User: An asparagine sits just past the end of a helix in this target, a Halobacterial output domain-containing protein from Halopiger. How does an antibody Fv fit around it?

Target, possibly a single domain: MSYTHIESENDDIIDHTFDSKTPPSIGVIHVICALENINPMDFPDEVGFRLHDHIDPKALDSIVAHDTAGPIEVHFDIEDYHVSVTESNRIRVVPPGSG

Starting Fv: VH: EVQLVESGGGLVQPGGSLRLSCAASGYFYSNTWTHWVRQAPGKGLEWVARVNTYNGRPSYNQKFKGRFTLSVDNSKNTAYLQMNSLRAEDTAVYYCARGILAWWGQGTLVTVSS VL: DIQMTQSPSSLSASVGDRVTITCRSSQSVLQLEDFYLLHWYQQKPGKAPKLLIYTSSQLLSGVPSRFSGSGSGTDFTLTISSLQPEDFATYFCSQSDFDTGTFGQGTKVEIK

Backbone model:
Amino acid sequence: MSYTHIESENDDIIDHTFDSKTPPSIGVIHVICALENINPMDFPDEVGFRLHDHIDPKALDSIVAHDTAGPIEVHFDIEDYHVSVTESNRIRVVPPGSG
Amino acid sequence: EVQLVESGGGLVQPGGSLRLSCAASGYFYSNTWTHWVRQAPGKGLEWVARVNTYNGRPSYNQKFKGRFTLSVDNSKNTAYLQMNSLRAEDTAVYYCARGILAWWGQGTLVTVSS
Amino acid sequence: DIQMTQSPSSLSASVGDRVTITCRSSQSVLQLEDFYLLHWYQQKPGKAPKLLIYTSSQLLSGVPSRFSGSGSGTDFTLTISSLQPEDFATYFCSQSDFDTGTFGQGTKVEIK
């Protein structure tokens, strides 16, 4: 098990807020690409999976268009990465085996 | 936790060849790259090459054009650096590293000397 | 070729001092959205390098908060806000594109 200390330390993650022009699905891919030193245009070929294999990108993108007074935070896994996205387009990614 | 162990270093004459190995073990081997970085005695770090652990695609520092070749054996979680036509200036500690260079092995010394 | 130049090449400091190391590239460092692909490493004698800061400003897990990184374009800075005994080491910056990478020449931080 490699989930220890994710919530308590938060030191293993990239924590970045994208502006409203960047769909969260694009933001997540770019964070992973920065972590893995990958050209986003080559993402599936370089890692062997797509975002769609793990979450519906259109559904993810809709949370920042949400007109609610309450906070929204979505959590999901992409391979060994744990990802969270908020309605304010704040994206946090914990990379696999970082230490 | 990823662990990286280099092996295959040693003493070799100029013009000779040597194959270095980088054996990886640990829970998160799905990361994209295995790198080789070298450090000559008393000097800084020099990136040598990397290989995509998923698809085997290599990328090289052009300084080593034609002399160094990477390969992978995913069944053993091992990357190899084949070094040919070695020169005295290739003397260095050779490190393998994983992902964004977050995990490093202990290094293996290559000495090229008559 | 992108050239990475660190300043200073060496410095002497006391425990508790604020230390600032700069890294300057000959061309703009590759930027992916807001992430400059520039990284900082610490190396102690006889040991492999250790990643401290990723993408200019992201602190790796387990790295003390006294370390921070900043910068954009061609100019980047590593700061140690209050130097500790275990921080005496050599520090390297590196840049990468999607194929290759380059290290700075290193900055040695020594006890005064």

Model: Every structure and effect here is predicted, and none is measured. H: and L: mark the heavy and light chains, each numbered sequentially, and unprefixed residues are the target's. That asparagine, N37, hydrogen-bonds to CDR-L3. The light chain also covers the helix at H30 to L35 and the strand at I14 to F18, while the heavy chain faces the acidic E36, D45 and E46.

User: Does H:T32->S + H:Y54->R + L:L60->D make this a better binder?

Model: No, a far worse one by prediction. H:T32 in CDR-H1 hydrogen-bonds to E36 and touches I38, H:Y54 rests on V47 and G48, and L:L60 has no lasting contact. The variant finds no reliable placement, so the cause is unclear, and the start remains the running best.

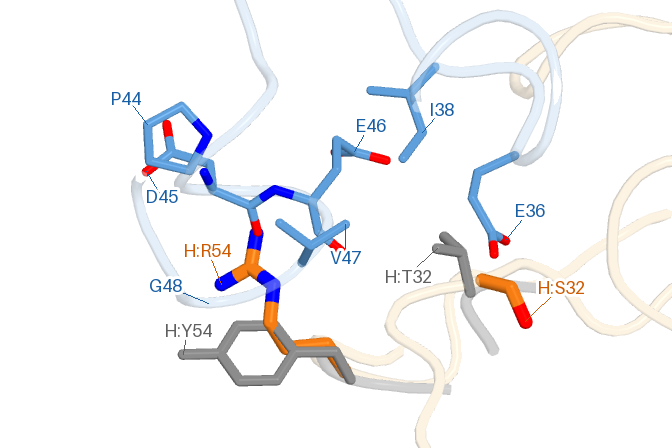
H:Y54->R and H:T32->S overlaid on the earlier pose near E36, V47 and G48, with old side chains gray, new ones orange and target residues blue. Only one of the repeated predictions is pictured each time, with dashes for its possible hydrogen bonds; a bond that most other predictions lack is treated as absent in the text.

User: If the running best acquires H:T32->R alone, which way would binding move?

Model: Upward, most likely. Arginine gives up threonine's hydrogen bonds to E36 but still lies against it, and reaches V47 to bond with its backbone. Length and positive charge plausibly suit this acidic region. This design becomes the running best.

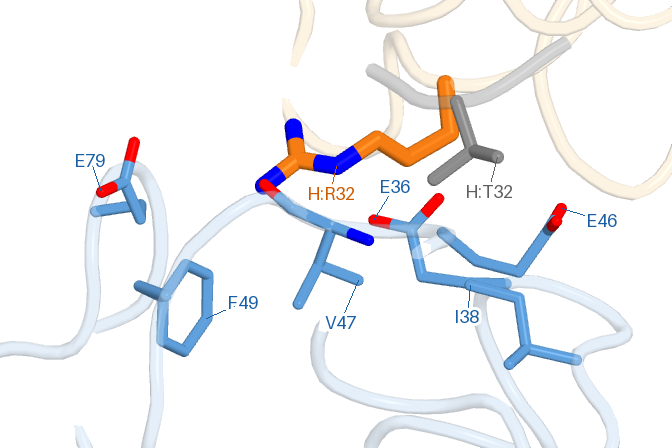
H:T32->R among E36, I38 and V47.

User: If we introduce H:Y29->K, should we expect improvement?

Model: No, expect no meaningful change. This CDR-H1 tyrosine lies against P95 and P96, whereas lysine touches E79 and bonds to D80 through its own backbone. The pose shifts, giving H:R32 salt bridges to E36 and E79, yet the new contacts seem only to offset the old. The substitution is not kept.

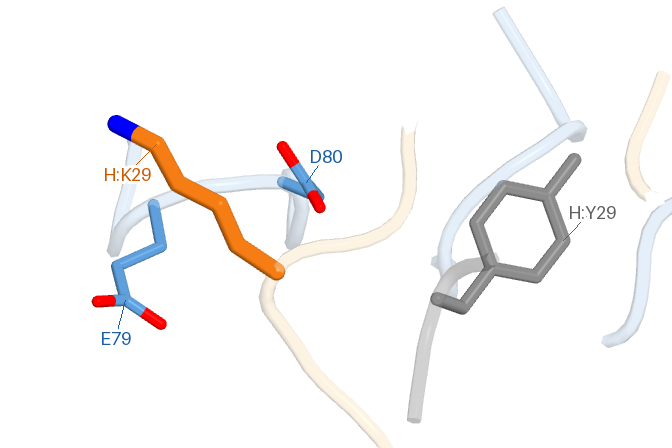
H:Y29->K near E79 and D80, with the old binder overlaid on the new pose.

User: Would L:L32->W + L:D34->E + L:Y54->V help or hurt?

Model: Neither, really, in the prediction. In CDR-L1, tryptophan leaves leucine's site on C33, A34 and P40 for F18, T22, I26, G27 and H30, and glutamate loses aspartate's hydrogen bond to H16. Valine at framework position L:54 touches I13 but drops tyrosine's bonds to the strand backbone. Gains and losses may cancel, and the running best stands.

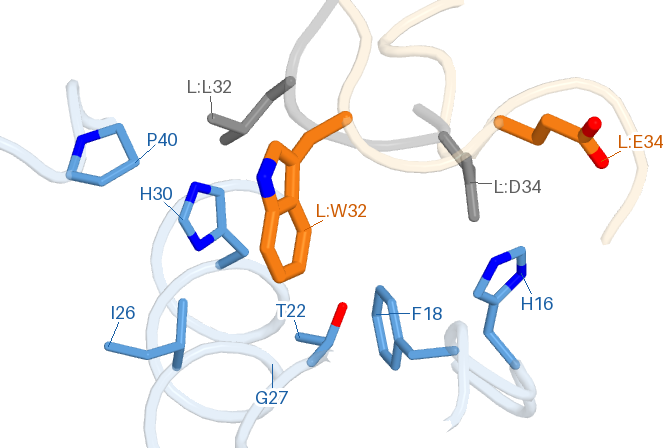
L:L32->W and L:D34->E near H16, F18, H30 and P40.

User: Comment on whether H:R32->N favors or disfavors binding.

Model: It strongly disfavors predicted binding. Asparagine only grazes E36, the bond to V47 disappears, and the pose shifts. It apparently supplies neither arginine's reach nor threonine's close fit against E36, so arginine stays.

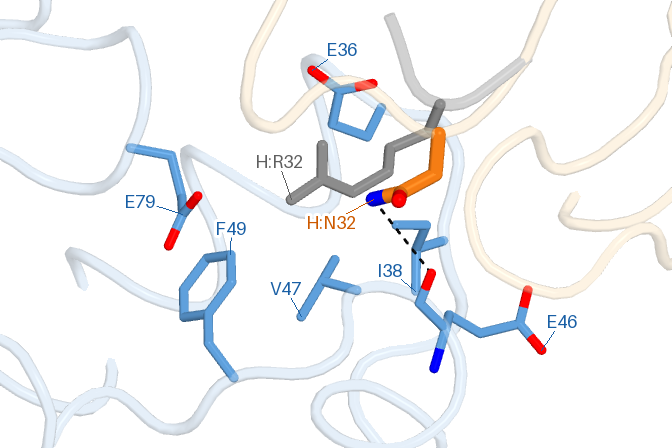
H:R32->N near E36 and V47.

User: Does H:N31->L make a better binder?

Model: No, it is predicted to be no different. The CDR-H1 asparagine's hydrogen bond to D80 gives way to a leucine contact with E36. As the pose shifts, H:R32 pairs with E79, but L:D97 loses its bond to N37. This looks like an even trade and is not carried forward.

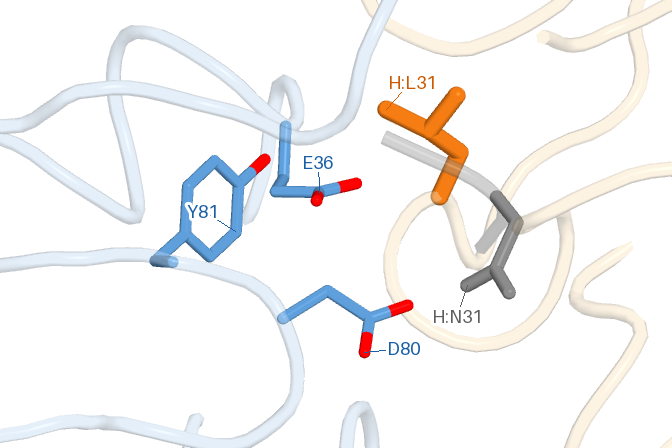
H:N31->L beside E36 and D80.

User: Suppose the running best acquires L:F35->T. Where does binding go?

Model: Most likely steeply downward. This CDR-L1 phenylalanine sits between strand and helix, touching I14, H16, F18, V31 and A34. Threonine offers only a hydrogen bond to H16, and the pose moves. A small polar side chain probably leaves this largely hydrophobic patch unfilled, so the design is dropped.

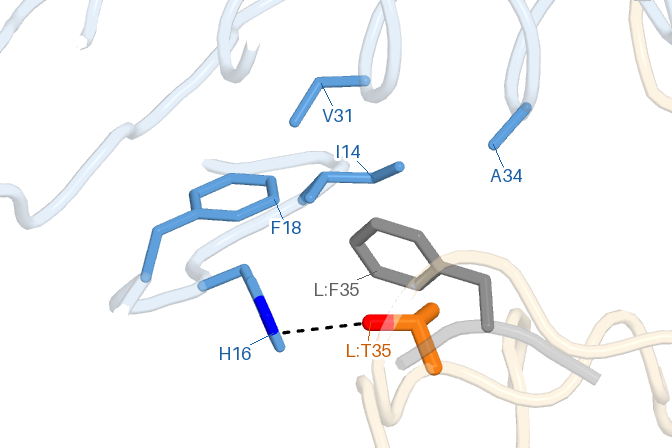
L:F35->T amid I14, H16, F18, V31 and A34.

User: Should we expect improvement from H:R32->Q + H:I100->L + L:F98->L?

Model: No, expect a large decline. The substitutions replace the arginine that reaches V47, the CDR-H3 isoleucine against target L35, and the CDR-L3 phenylalanine over I38, N39 and P40. No dependable complex emerges, so the loss cannot be assigned to any one, and none is kept.

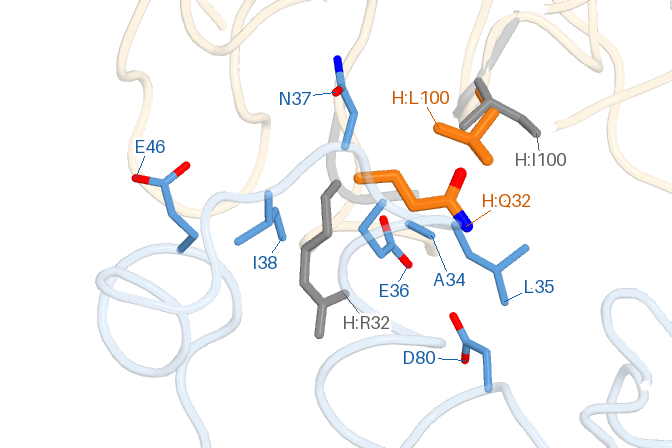
H:R32->Q and H:I100->L overlaid on the earlier pose near target L35 and E36.

User: Would H:N31->D + H:R57->Q + L:L32->R help or hurt the interaction?

Model: Hurt, according to the prediction. Aspartate loses the bond to D80 and brings a negative charge near E79. Glutamine removes the CDR-H2 salt bridge to E46, and arginine merely skims the surface around P40, where leucine sat snugly. The pose shifts and H:R32 leaves V47. Any of these could contribute, and the running best is unchanged.

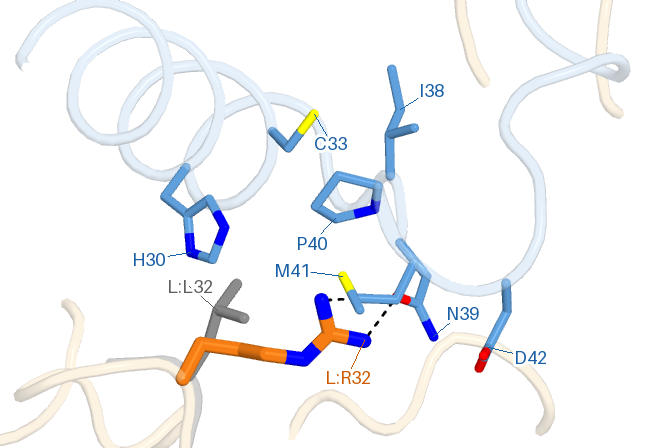
L:L32->R near H30, C33, N39 and P40.

User: Does H:G99->L + L:E33->L + L:F35->L favor or disfavor binding?

Model: It favors predicted binding. In CDR-L1, L:L33 keeps the contacts with F18 and H30 without glutamate's hydrogen bond, and L:L35 still covers H16, F18 and V31. H:L99 in CDR-H3 only brushes target L35 and E36. In the shifted pose, H:I100 gains a backbone-to-backbone hydrogen bond with target L35, and H:R50 bonds to the backbone of N37. Nonpolar cover for F18 and closer seating may both help, though no substitution is isolated. All three enter the running best.

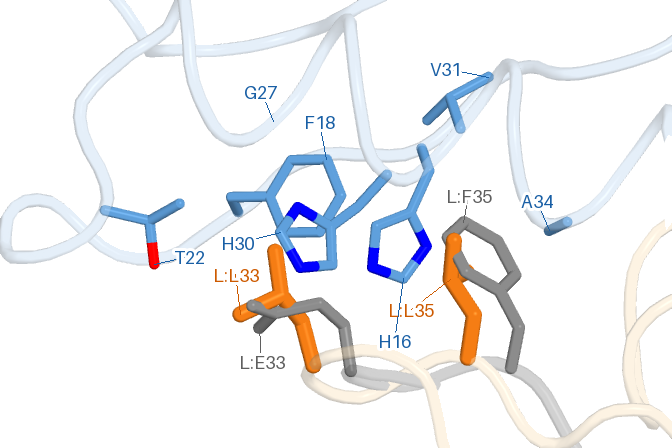
L:F35->L and L:E33->L against H16, F18, H30 and V31.

User: Is the binder better with H:Y27->D + H:F28->M + H:N55->Y?

Model: No, it is predicted to be worse. Both CDR-H1 aromatics lie against D80, and H:F28 also meets P96, but their replacements make little or no contact. In CDR-H2, tyrosine swaps asparagine's bond to the D45 backbone for contact with G48, while H:Y54 loses V47 and G48. The heavy chain seems to loosen in both loops, and the design is set aside.

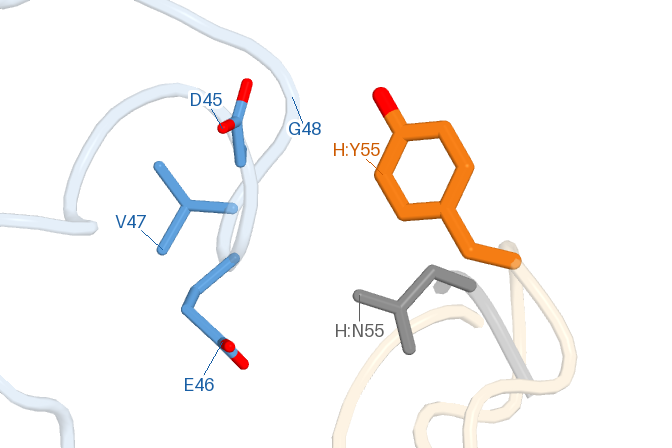
H:N55->Y beside D45, V47 and G48.

User: Which direction would binding take with H:I100->L + L:L37->F + L:S61->N?

Model: Downward, most likely. H:L100 still touches target L35 but lacks the backbone bond. L:F37 meets A34 as leucine did, while L:L32 loses C33 and A34, perhaps through crowding. In CDR-L2, asparagine gives up serine's bond to the N10 backbone and only grazes D11. The running best holds.

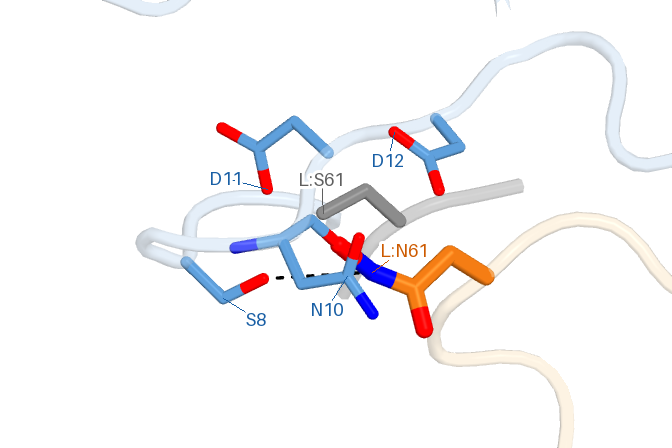
L:S61->N near S8, N10, D11 and D12.

User: If we introduce H:W33->Y + H:R57->N + L:Y54->L, should the binder improve?

Model: Yes, improvement is expected. The CDR-H1 tryptophan makes only glancing contacts in the running best, whereas tyrosine settles against I38 and hydrogen-bonds to E46. That may compensate for the salt bridge to E46 lost at H:57. L:L54 keeps the contacts with I13 and I14 without tyrosine's backbone bonds, and L:Q58 gains contact with I14. The credit belongs to the set, which becomes the running best.

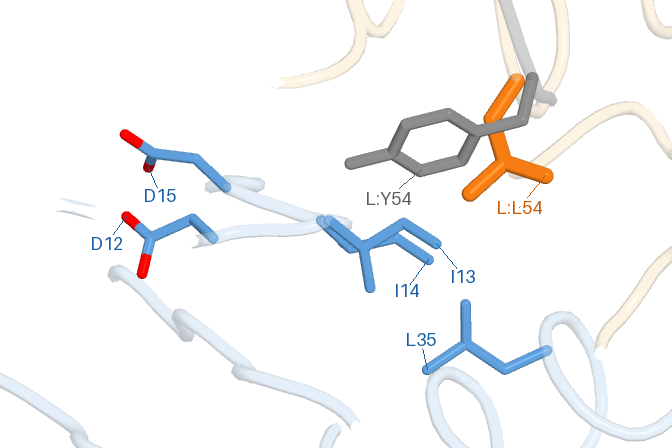
L:Y54->L beside I13 and I14.

User: Would H:R32->Y + H:Y33->P + L:D34->G help or hurt?

Model: The prediction is that it hurts. H:R32 only brushes E36 in the running best, and tyrosine there adds closer contact and a bond to D80. However, proline keeps I38 while losing E46, and glycine gives up the bond to H16 and the contact with F18. Those losses plausibly outweigh the gain, and the design is not kept.

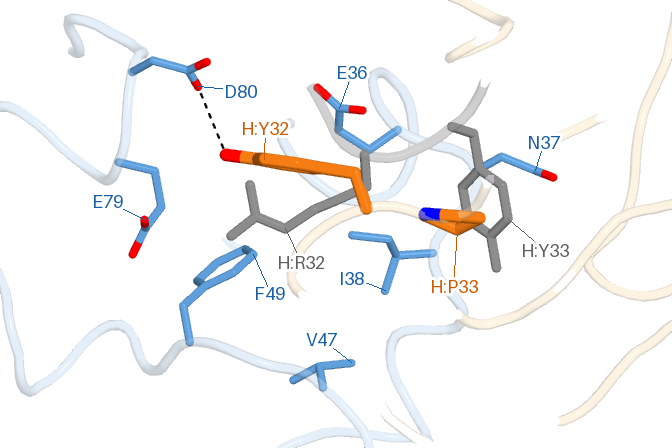
H:R32->Y and H:Y33->P near E36, I38 and D80.

User: Comment on whether H:Y33->R + L:L35->E + L:L60->F favors binding.

Model: It heavily disfavors computed binding. Arginine forms a salt bridge with E46 and a bond to the N37 backbone but leaves I38, and L:F60 adds contact with I13. Glutamate bonds to H16 while abandoning F18 and V31, much as threonine did. That parallel makes polarity at L:35 the main suspect, though it is not isolated here. The running best stays.

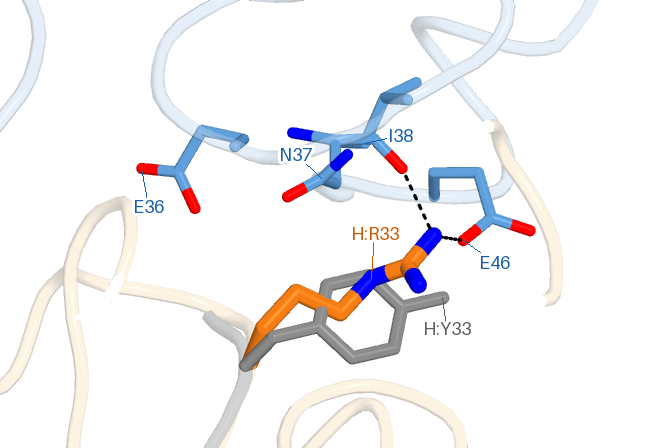
H:Y33->R near N37, I38 and E46.

User: Does H:I100->S + L:Q58->W + L:F98->H make a better binder?

Model: No, a worse one in the prediction. Serine adds bonds to the backbone of target A34 and L35, tryptophan in CDR-L2 spreads across D12 to D15, and histidine loses P40 but bonds to the N39 backbone. These contacts do not explain the decline, though burying polar groups in place of nonpolar ones may carry a cost. None is retained.

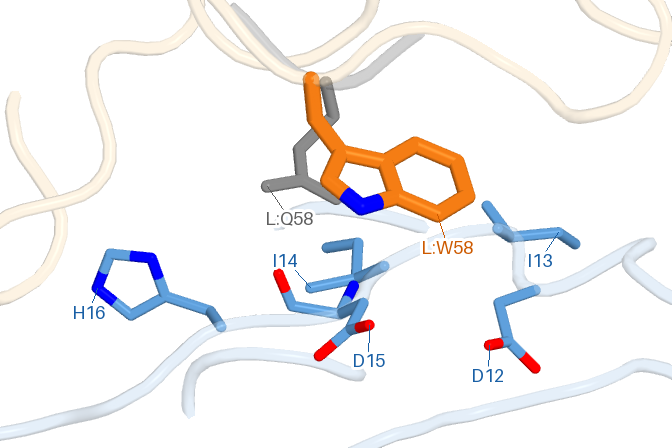
L:Q58->W along D12, I13, I14 and D15.

User: If the running best acquires H:R50->F + L:L33->F + L:L37->M, where does binding move?

Model: Probably downward. H:F50 in CDR-H2 cannot make arginine's bond to the N37 backbone, and H:Y33 loosens against E46. L:F33 extends to T22 and I26, L:M37 keeps A34, and L:D34 loses F18. The wider nonpolar contact apparently does not repay these losses, so the design is dropped.

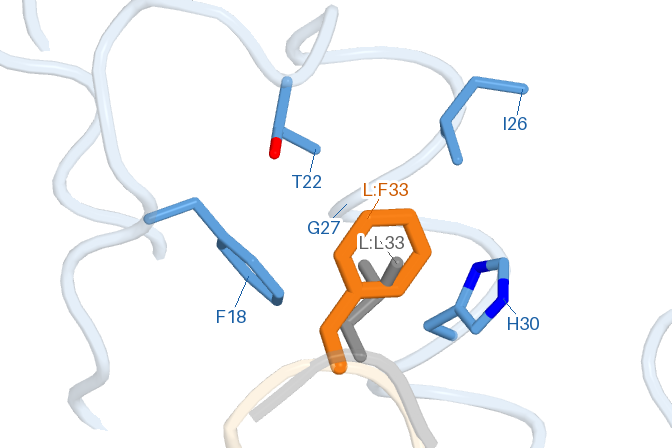
L:L33->F among F18, T22, I26 and H30.

User: Which design is best overall, and what does this target want?

Model: The best carries H:T32->R + H:W33->Y + H:R57->N + H:G99->L + L:E33->L + L:F35->L + L:Y54->L. It is predicted to bind far better than the start, with a confidently modelled interface.

Its sequences are: VH: EVQLVESGGGLVQPGGSLRLSCAASGYFYSNRYTHWVRQAPGKGLEWVARVNTYNGNPSYNQKFKGRFTLSVDNSKNTAYLQMNSLRAEDTAVYYCARLILAWWGQGTLVTVSS VL: DIQMTQSPSSLSASVGDRVTITCRSSQSVLQLLDLYLLHWYQQKPGKAPKLLILTSSQLLSGVPSRFSGSGSGTDFTLTISSLQPEDFATYFCSQSDFDTGTFGQGTKVEIK

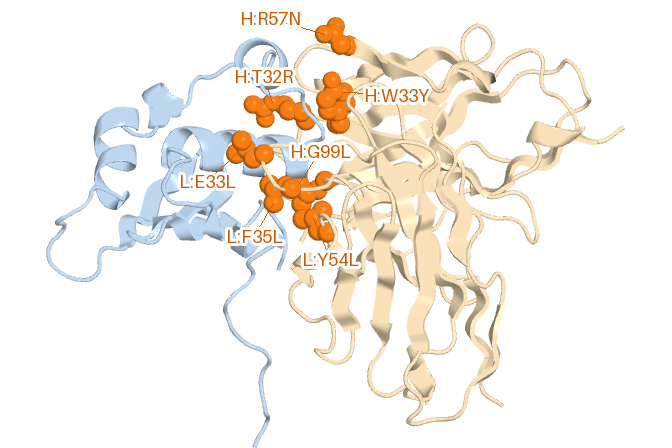
The whole final complex, with the target pale blue, the binder pale orange and side chains that differ from the start as orange spheres.

Model: The predictions favor nonpolar side chains over the strand and helix: leucines at L:32, L:33, L:35 and L:37 covering F18, H30, V31 and A34, L:L54 on I13 and I14, and H:I100 against target L35. Around N37, they favor hydrogen bonds from H:R50, L:S96 and the L:D97 backbone, with L:F98 over I38 to P40. On the acidic side, they favor donors, with H:Y33 bonding to E46 and H:N52 and H:N55 to the nearby backbone. Arginine is the preferred residue tried at H:32, although its direct contact fades later.

The clearest things to avoid are a polar residue at L:35 and asparagine at H:32. Designs that remove the L:D34 bond to H16 never come out ahead, though that evidence comes from combined substitutions. Extra salt bridges or hydrogen bonds are no guarantee of better predicted binding, especially when they replace nonpolar contact.